# Designing a nanobody against an RloB family protein

The target is an RloB family protein from *Sutterella wadsworthensis*: MSQIFLDKLFIPLFFIEEVFVASKKTDTLRMKRYGNRSMSGRFYKTRFFIVAEGSQTERDYLTILRCLFNIVITMPPADTHSAPNHLLKKAKDLYKYNEIGRSDEFWIILDKDDWEVSKINELQHWISSIGMMRRSGVVLSNPKFEYWLLLHFEEGYGVVTAKECDNRLKRWLKDYSKNLRQKDFTEDLIIAAIERSKNRAKHIKDLSSDDACTNMHELVEHIIAVSKTAPKKS

The starting nanobody, numbered sequentially along the chain: EVQLVESGGGLVQAGGSLRLSCAASGSDYWGTDMRWYRQAPGKQRELVASISFLGLKYYVDSVKGRFTISRDNAENTLYLQMNSLKPEDTAVYYCWDRDGSDVLEDYWGQGTQVTVSS

Modelled complex:
């Protein structure tokens, strides 16, 4: 196993901000210690702490959002453990070992298909208990994250399986089996995905529904809103 | 801008019951994370109960078995049925809805006072 894979296991991409933050560890600690006074414009960026099941597609998309909206995203290392109890432990560790500030946000992202309701409820309970309210949440995508991607391009009716979702997404993304490209996800497309996702979410009844849906719009709306309240670049 | 209006509070003897209601003005959207919080004098606001995006219900340990959260999608109203009330349940109760009009800040109504006399 090469040095590159070990670095990828520690999420050099996900911790580009953490490597930057780690190499600037003293600056990060000073920012937290001096809060509002030291945060004169330059340090008012909200940090989005995101714990996800860790697919390359999820990481690519979040990187696109980071670049497009100029926001800070921090994620734990990618690994092969996706069970809710491992995801919860990763979330608790990330929360514990970072000094989460009053402007930061904390989110968990997972696909619906492999999880017992009781395990999903444990994640929701913890997120609700840490006192972050609107700045935290659980994103659940049914059947999977790629349904959120599909909503950028179409209304997404009639999707039931992950395979159907992939097949329809490929109609819109020629190179989908490769990395996602920033040019394929414009702000207008992201706004459309938000609207479509909200419209479908109005009709969620329970976890046993076969209809595809996601609440990813909750996180993405926050990312956009935060980008608009940051110090402006001309 | 969505505003949340809580009602149904009052003065009640220990062991009694109250039913709180929360109505959202300005929006008919009810499909995401909705919660009840409470705040006693001199204390921080704390979660009481929630309904998640997928309809899963959660209760803090101190109210389990006594309180029931529910919602009526036809009337866009969140409820909290409070039974076997105790003096320590005395607080101002607030509802919270993730789908408020401003995604950057939590908006709180005036709340509804619940006072449980011993």

All structures and changes in binding described here come from computation, not measurement.

## CDR3 and the target's R134, E218 and H222

The first candidate carries R98→Y. The binder's R98 forms a salt bridge with target E218 and hydrogen-bonds to the backbone of R134 and S136. The mutation is predicted to diminish binding, so the starting design remains the running best. Tyrosine lies against target E218 and H222 and hydrogen-bonds to both, but the pose shifts. These contacts probably cannot replace arginine's charge pairing and its bonds to the target backbone.

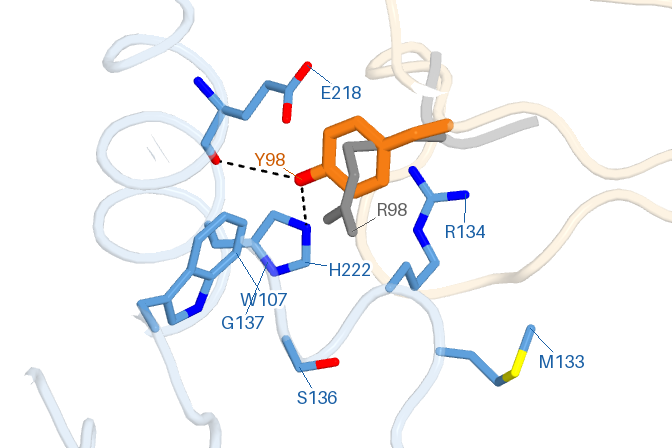
R98→Y near target R134, S136, E218 and H222, with the old side chain gray, the new one orange and target residues blue. Throughout, dashed lines are the polar contacts of just the one model drawn; the discussion ignores those that don't recur across predictions.

Next comes D106→N, at a binder aspartate that rests against target M133 and R134 and forms a salt bridge with the latter. The change is predicted to be harmless but brings no gain, and it is not kept. Asparagine retains only the M133 contact. The salt bridge seems dispensable, although a new one between binder D28 and target K202 may compensate.

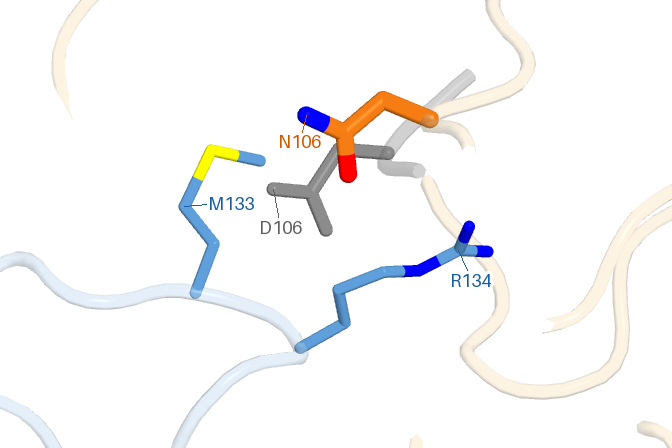
D106→N beside target M133 and R134.

V103→P replaces a binder valine that touches target E221 and H222 and bonds to H222 through its backbone. This candidate scores above the starting design and becomes the running best. Proline keeps the backbone bond but loses the packing, while binder F53 and L54 gain contacts with target L140 and C213, respectively. Proline may help by restricting the loop's shape, though the local contacts do not explain the gain.

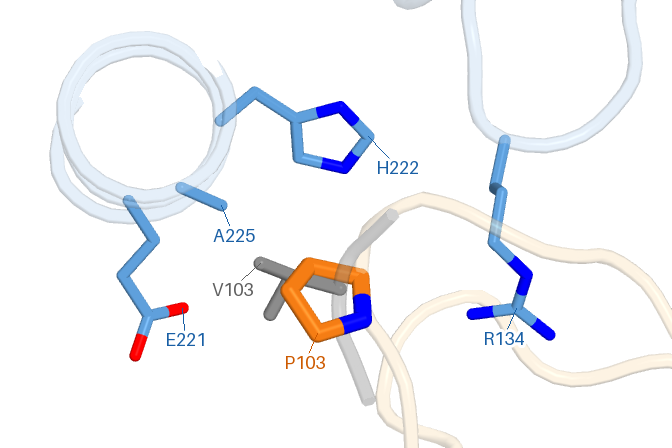
V103→P near target E221, H222 and A225.

The following candidate combines S101→G with the reversal P103→V. Binder S101 has no consistent target contact, and P103 has its backbone bond to target H222. The pair scores about level with the running best, so S101 and P103 stay. Glycine also makes no lasting contact, while valine touches target H222 and bonds to R134 through its backbone. Proline is evidently not the only workable choice, but the two mutations' effects cannot be separated.

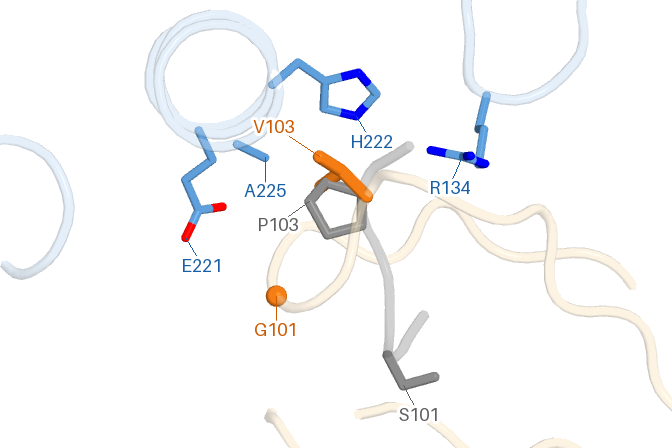
S101→G and P103→V near target R134, E221 and H222, with the old binder laid onto the new pose.

## The CDR2 tip and the flanks of CDR3

L54→R in CDR2 is tried together with D97→S in CDR3. Binder L54 nestles against target D206, L207 and C213, with a backbone hydrogen bond to L207, and D97 bonds through its backbone to target R134. The result is a large predicted loss, and both mutations are dropped. The candidate cannot be placed reliably on the target, so there are no new contacts to read. A charged arginine may fit poorly on leucine's partly hydrophobic patch, but D97→S could also be responsible.

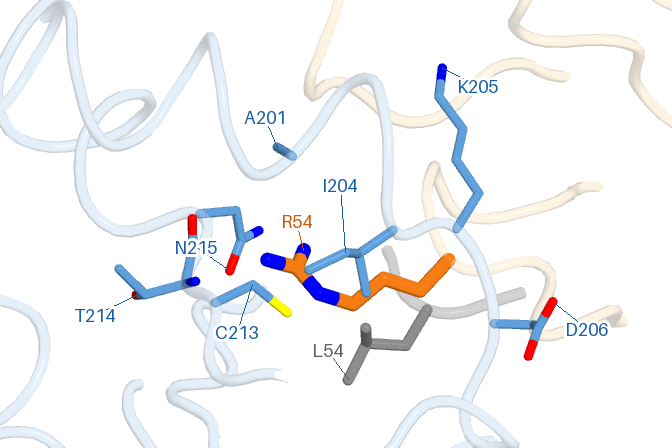
L54→R near target D206, C213 and N215, with the variant laid onto the earlier design's pose.

E105→K reverses the charge of a binder residue whose backbone hydrogen-bonds to target R134. The swap is predicted to boost binding and joins P103 in the running best. Lysine only grazes R134. Binder R98 now lies against that arginine, though both R98 and D97 lose their backbone bonds to it. The contacts offer no clear explanation, but a less negative CDR3 might suit the target's acidic E218 and E221.

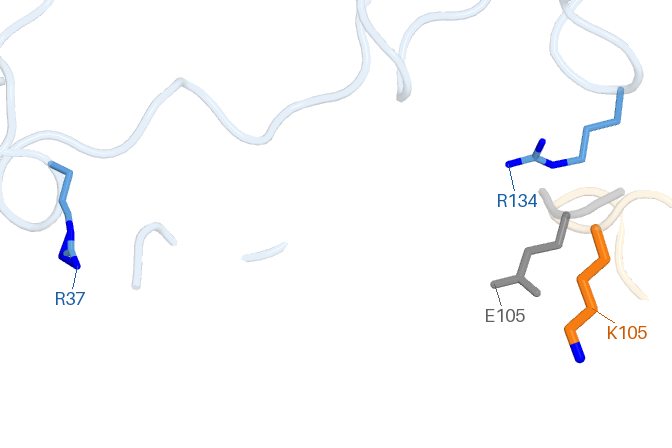
E105→K near target R37 and R134.

## CDR2 and the target's Q124 and I204–D206 loop

S52→A removes the hydroxyl from a binder serine that sits against target Q124. Predicted binding is essentially unchanged, and serine is retained. Alanine makes the same contact, which suggests that the hydroxyl contributes little.

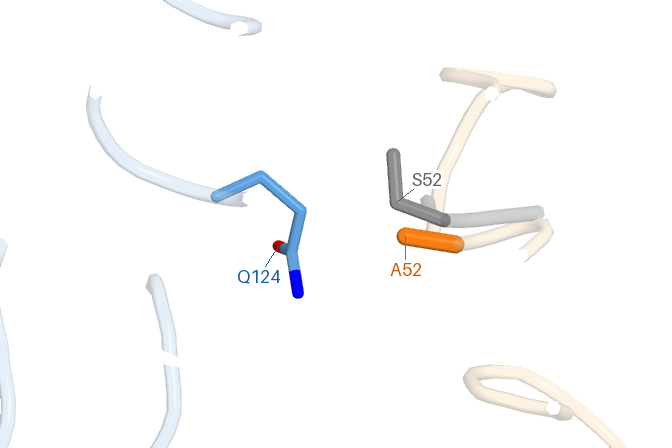
S52→A beside target Q124.

F53→T and G55→F arrive together. Binder F53 contacts target L140, A201, C213, T214 and N215, while G55 only brushes K205 and D206. The pair is predicted to stabilize the complex, and both mutations enter the running best. The pose shifts: T53 hydrogen-bonds to target E218, and F55 lies along I204, K205 and D206. Binder S50 gains hydrogen bonds to target Q124 and S128, while L54 and L56 leave target L207 and Y58 loses its bond to H125. Moving the aromatic ring plausibly lets CDR2 cover the target loop while adding polar contacts, but neither mutation can be credited alone.

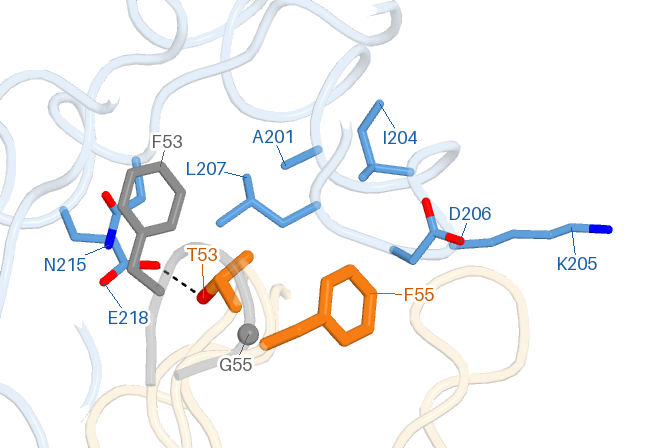
F53→T and G55→F near target I204, K205, D206 and E218, with the old binder laid onto the new pose.

## CDR1 and CDR3 around the target's E218 and H222

In CDR1, T32→L enlarges a binder threonine that rests on target E218. This candidate scores far below the running best and is set aside. Leucine still touches E218, but binder D33 and S50 lose their hydrogen bonds to target Q124, and A74 loses its backbone bond to target K202. The larger side chain may nudge the neighboring loops out of position.

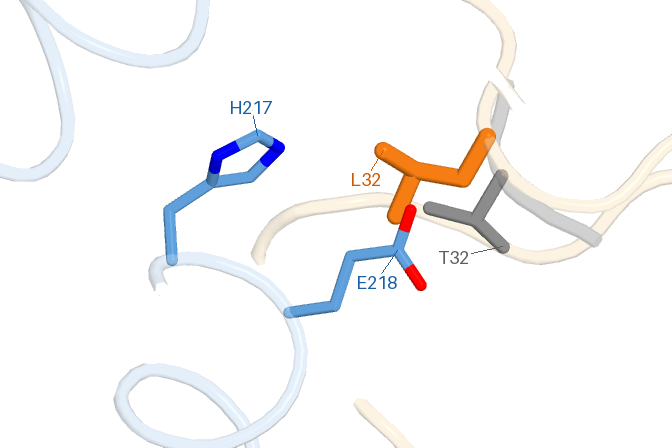
T32→L beside target H217 and E218.

R98→M revisits the binder arginine, which now contacts target W107 and R134 while bonding to the S136 backbone and pairing with E218. The mutation is predicted to be harmful, so arginine stays. Methionine keeps only the R134 contact, the pose shifts, and binder framework residues Y37 and L47 lose touch with target M133 and S128. As with tyrosine, the likely problem is the missing charged, hydrogen-bonding tip.

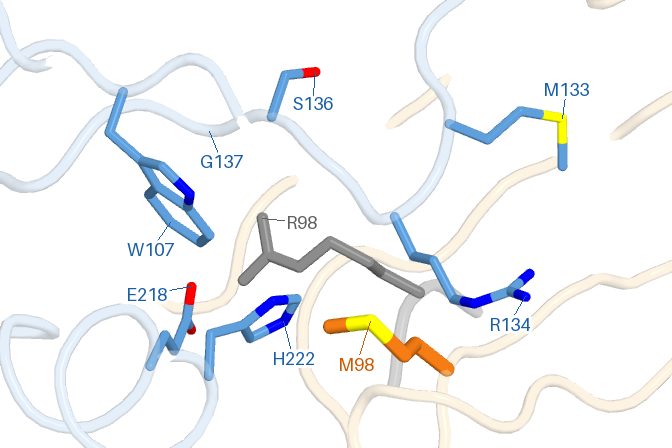
R98→M near target W107, R134, S136 and E218.

D99→S shortens a binder aspartate that now touches and hydrogen-bonds to target H222. The outcome is a predicted loss, and the running best stands. Serine makes no persistent target contact, probably because it cannot reach the histidine as the carboxylate does.

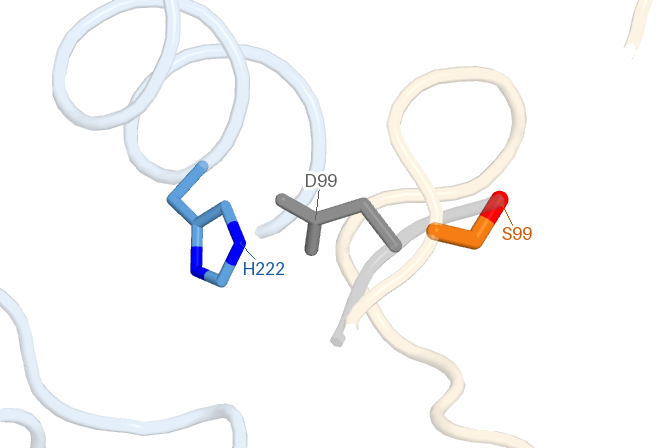
D99→S beside target H222.

T32→N puts an amide in place of the binder threonine lying against target E218. It is predicted to destabilize the complex and is not carried forward. Asparagine keeps the E218 contact, but binder D33 and S50 again lose their bonds to target Q124. Since both a polar and a hydrophobic replacement fare worse, threonine's compact, branched shape may be what matters.

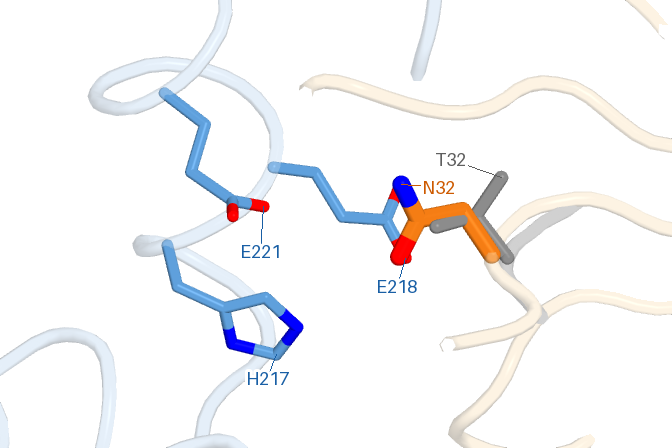
T32→N near target H217, E218 and E221.

## The target's A225–V226 patch and Q124–S128 helix

L104→I moves the branch point of a binder leucine that contacts target A225 and V226 and bonds through its backbone to R134. Isoleucine scores below leucine, which is kept. The backbone bond survives, but the contacts with A225 and V226 disappear, as does the bond from binder D99 to target H222. Branching closer to the backbone probably fits this hydrophobic patch less well.

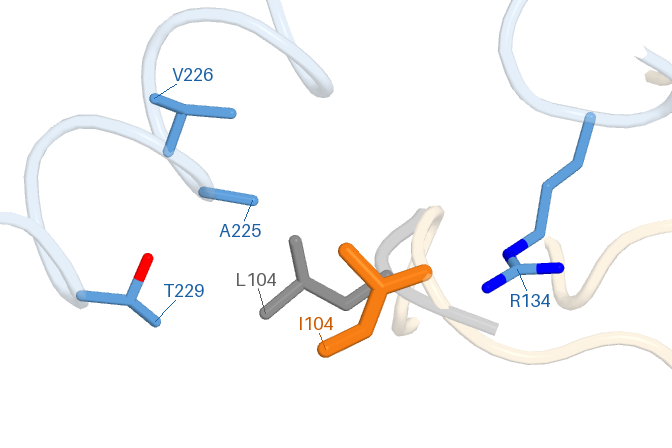
L104→I near target R134, A225 and V226.

D33→W replaces a CDR1 aspartate that hydrogen-bonds to target Q124. The mutation is predicted to diminish binding, leaving the running best unchanged. Tryptophan spreads over target Q124, I127, S128 and S136, but the hydrogen bond is gone. Binder S50 also loses its bond to Q124, and Y37 and L47 lose their contacts with target M133 and S128. The bulky ring may wedge the surfaces apart.

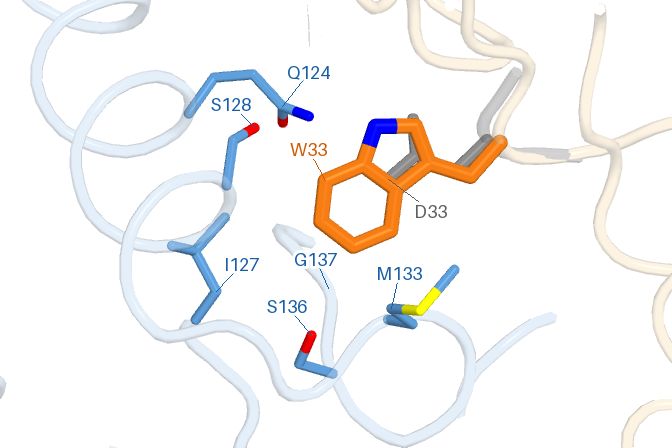
D33→W near target Q124, I127, S128 and S136.

## What this target wants from a binder

The overall best carries F53→T, G55→F, V103→P and E105→K. It scores far above the starting design, and its interface is predicted with confidence.

Its sequence is: EVQLVESGGGLVQAGGSLRLSCAASGSDYWGTDMRWYRQAPGKQRELVASISTLFLKYYVDSVKGRFTISRDNAENTLYLQMNSLKPEDTAVYYCWDRDGSDPLKDYWGQGTQVTVSS

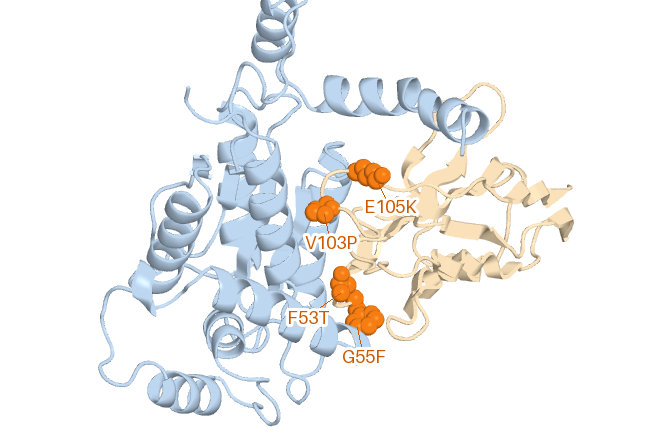
The whole final complex, with the target pale blue, the binder pale orange and side chains that differ from the start as orange spheres.

In CDR3, the predictions favor arginine at 98 to pair with target E218, aspartate at 99 to reach H222, and leucine at 104 to cover A225 and V226. Proline at 103 and lysine at 105 are also favored, for less certain reasons. In CDR1, they favor a compact threonine at 32 against target E218, and aspartate at 33, which joins binder S50 in bonding to target Q124.

In CDR2, they favor a small polar residue at 53 together with an aromatic at 55 on the target's I204–D206 loop, with L54 resting on target L140 and C213–N215. Binder Y37, W96 and W108 gather around target M133, though none was varied. Binder positions 52 and 106 tolerate conservative changes.

The predictions argue against removing the charge at binder position 98, shortening 99, changing the branching at 104, adding bulk at 32 or 33, or combining R54 with S97. They also suggest that extra contact at one position is a poor trade when it disturbs the hydrogen bonds around it.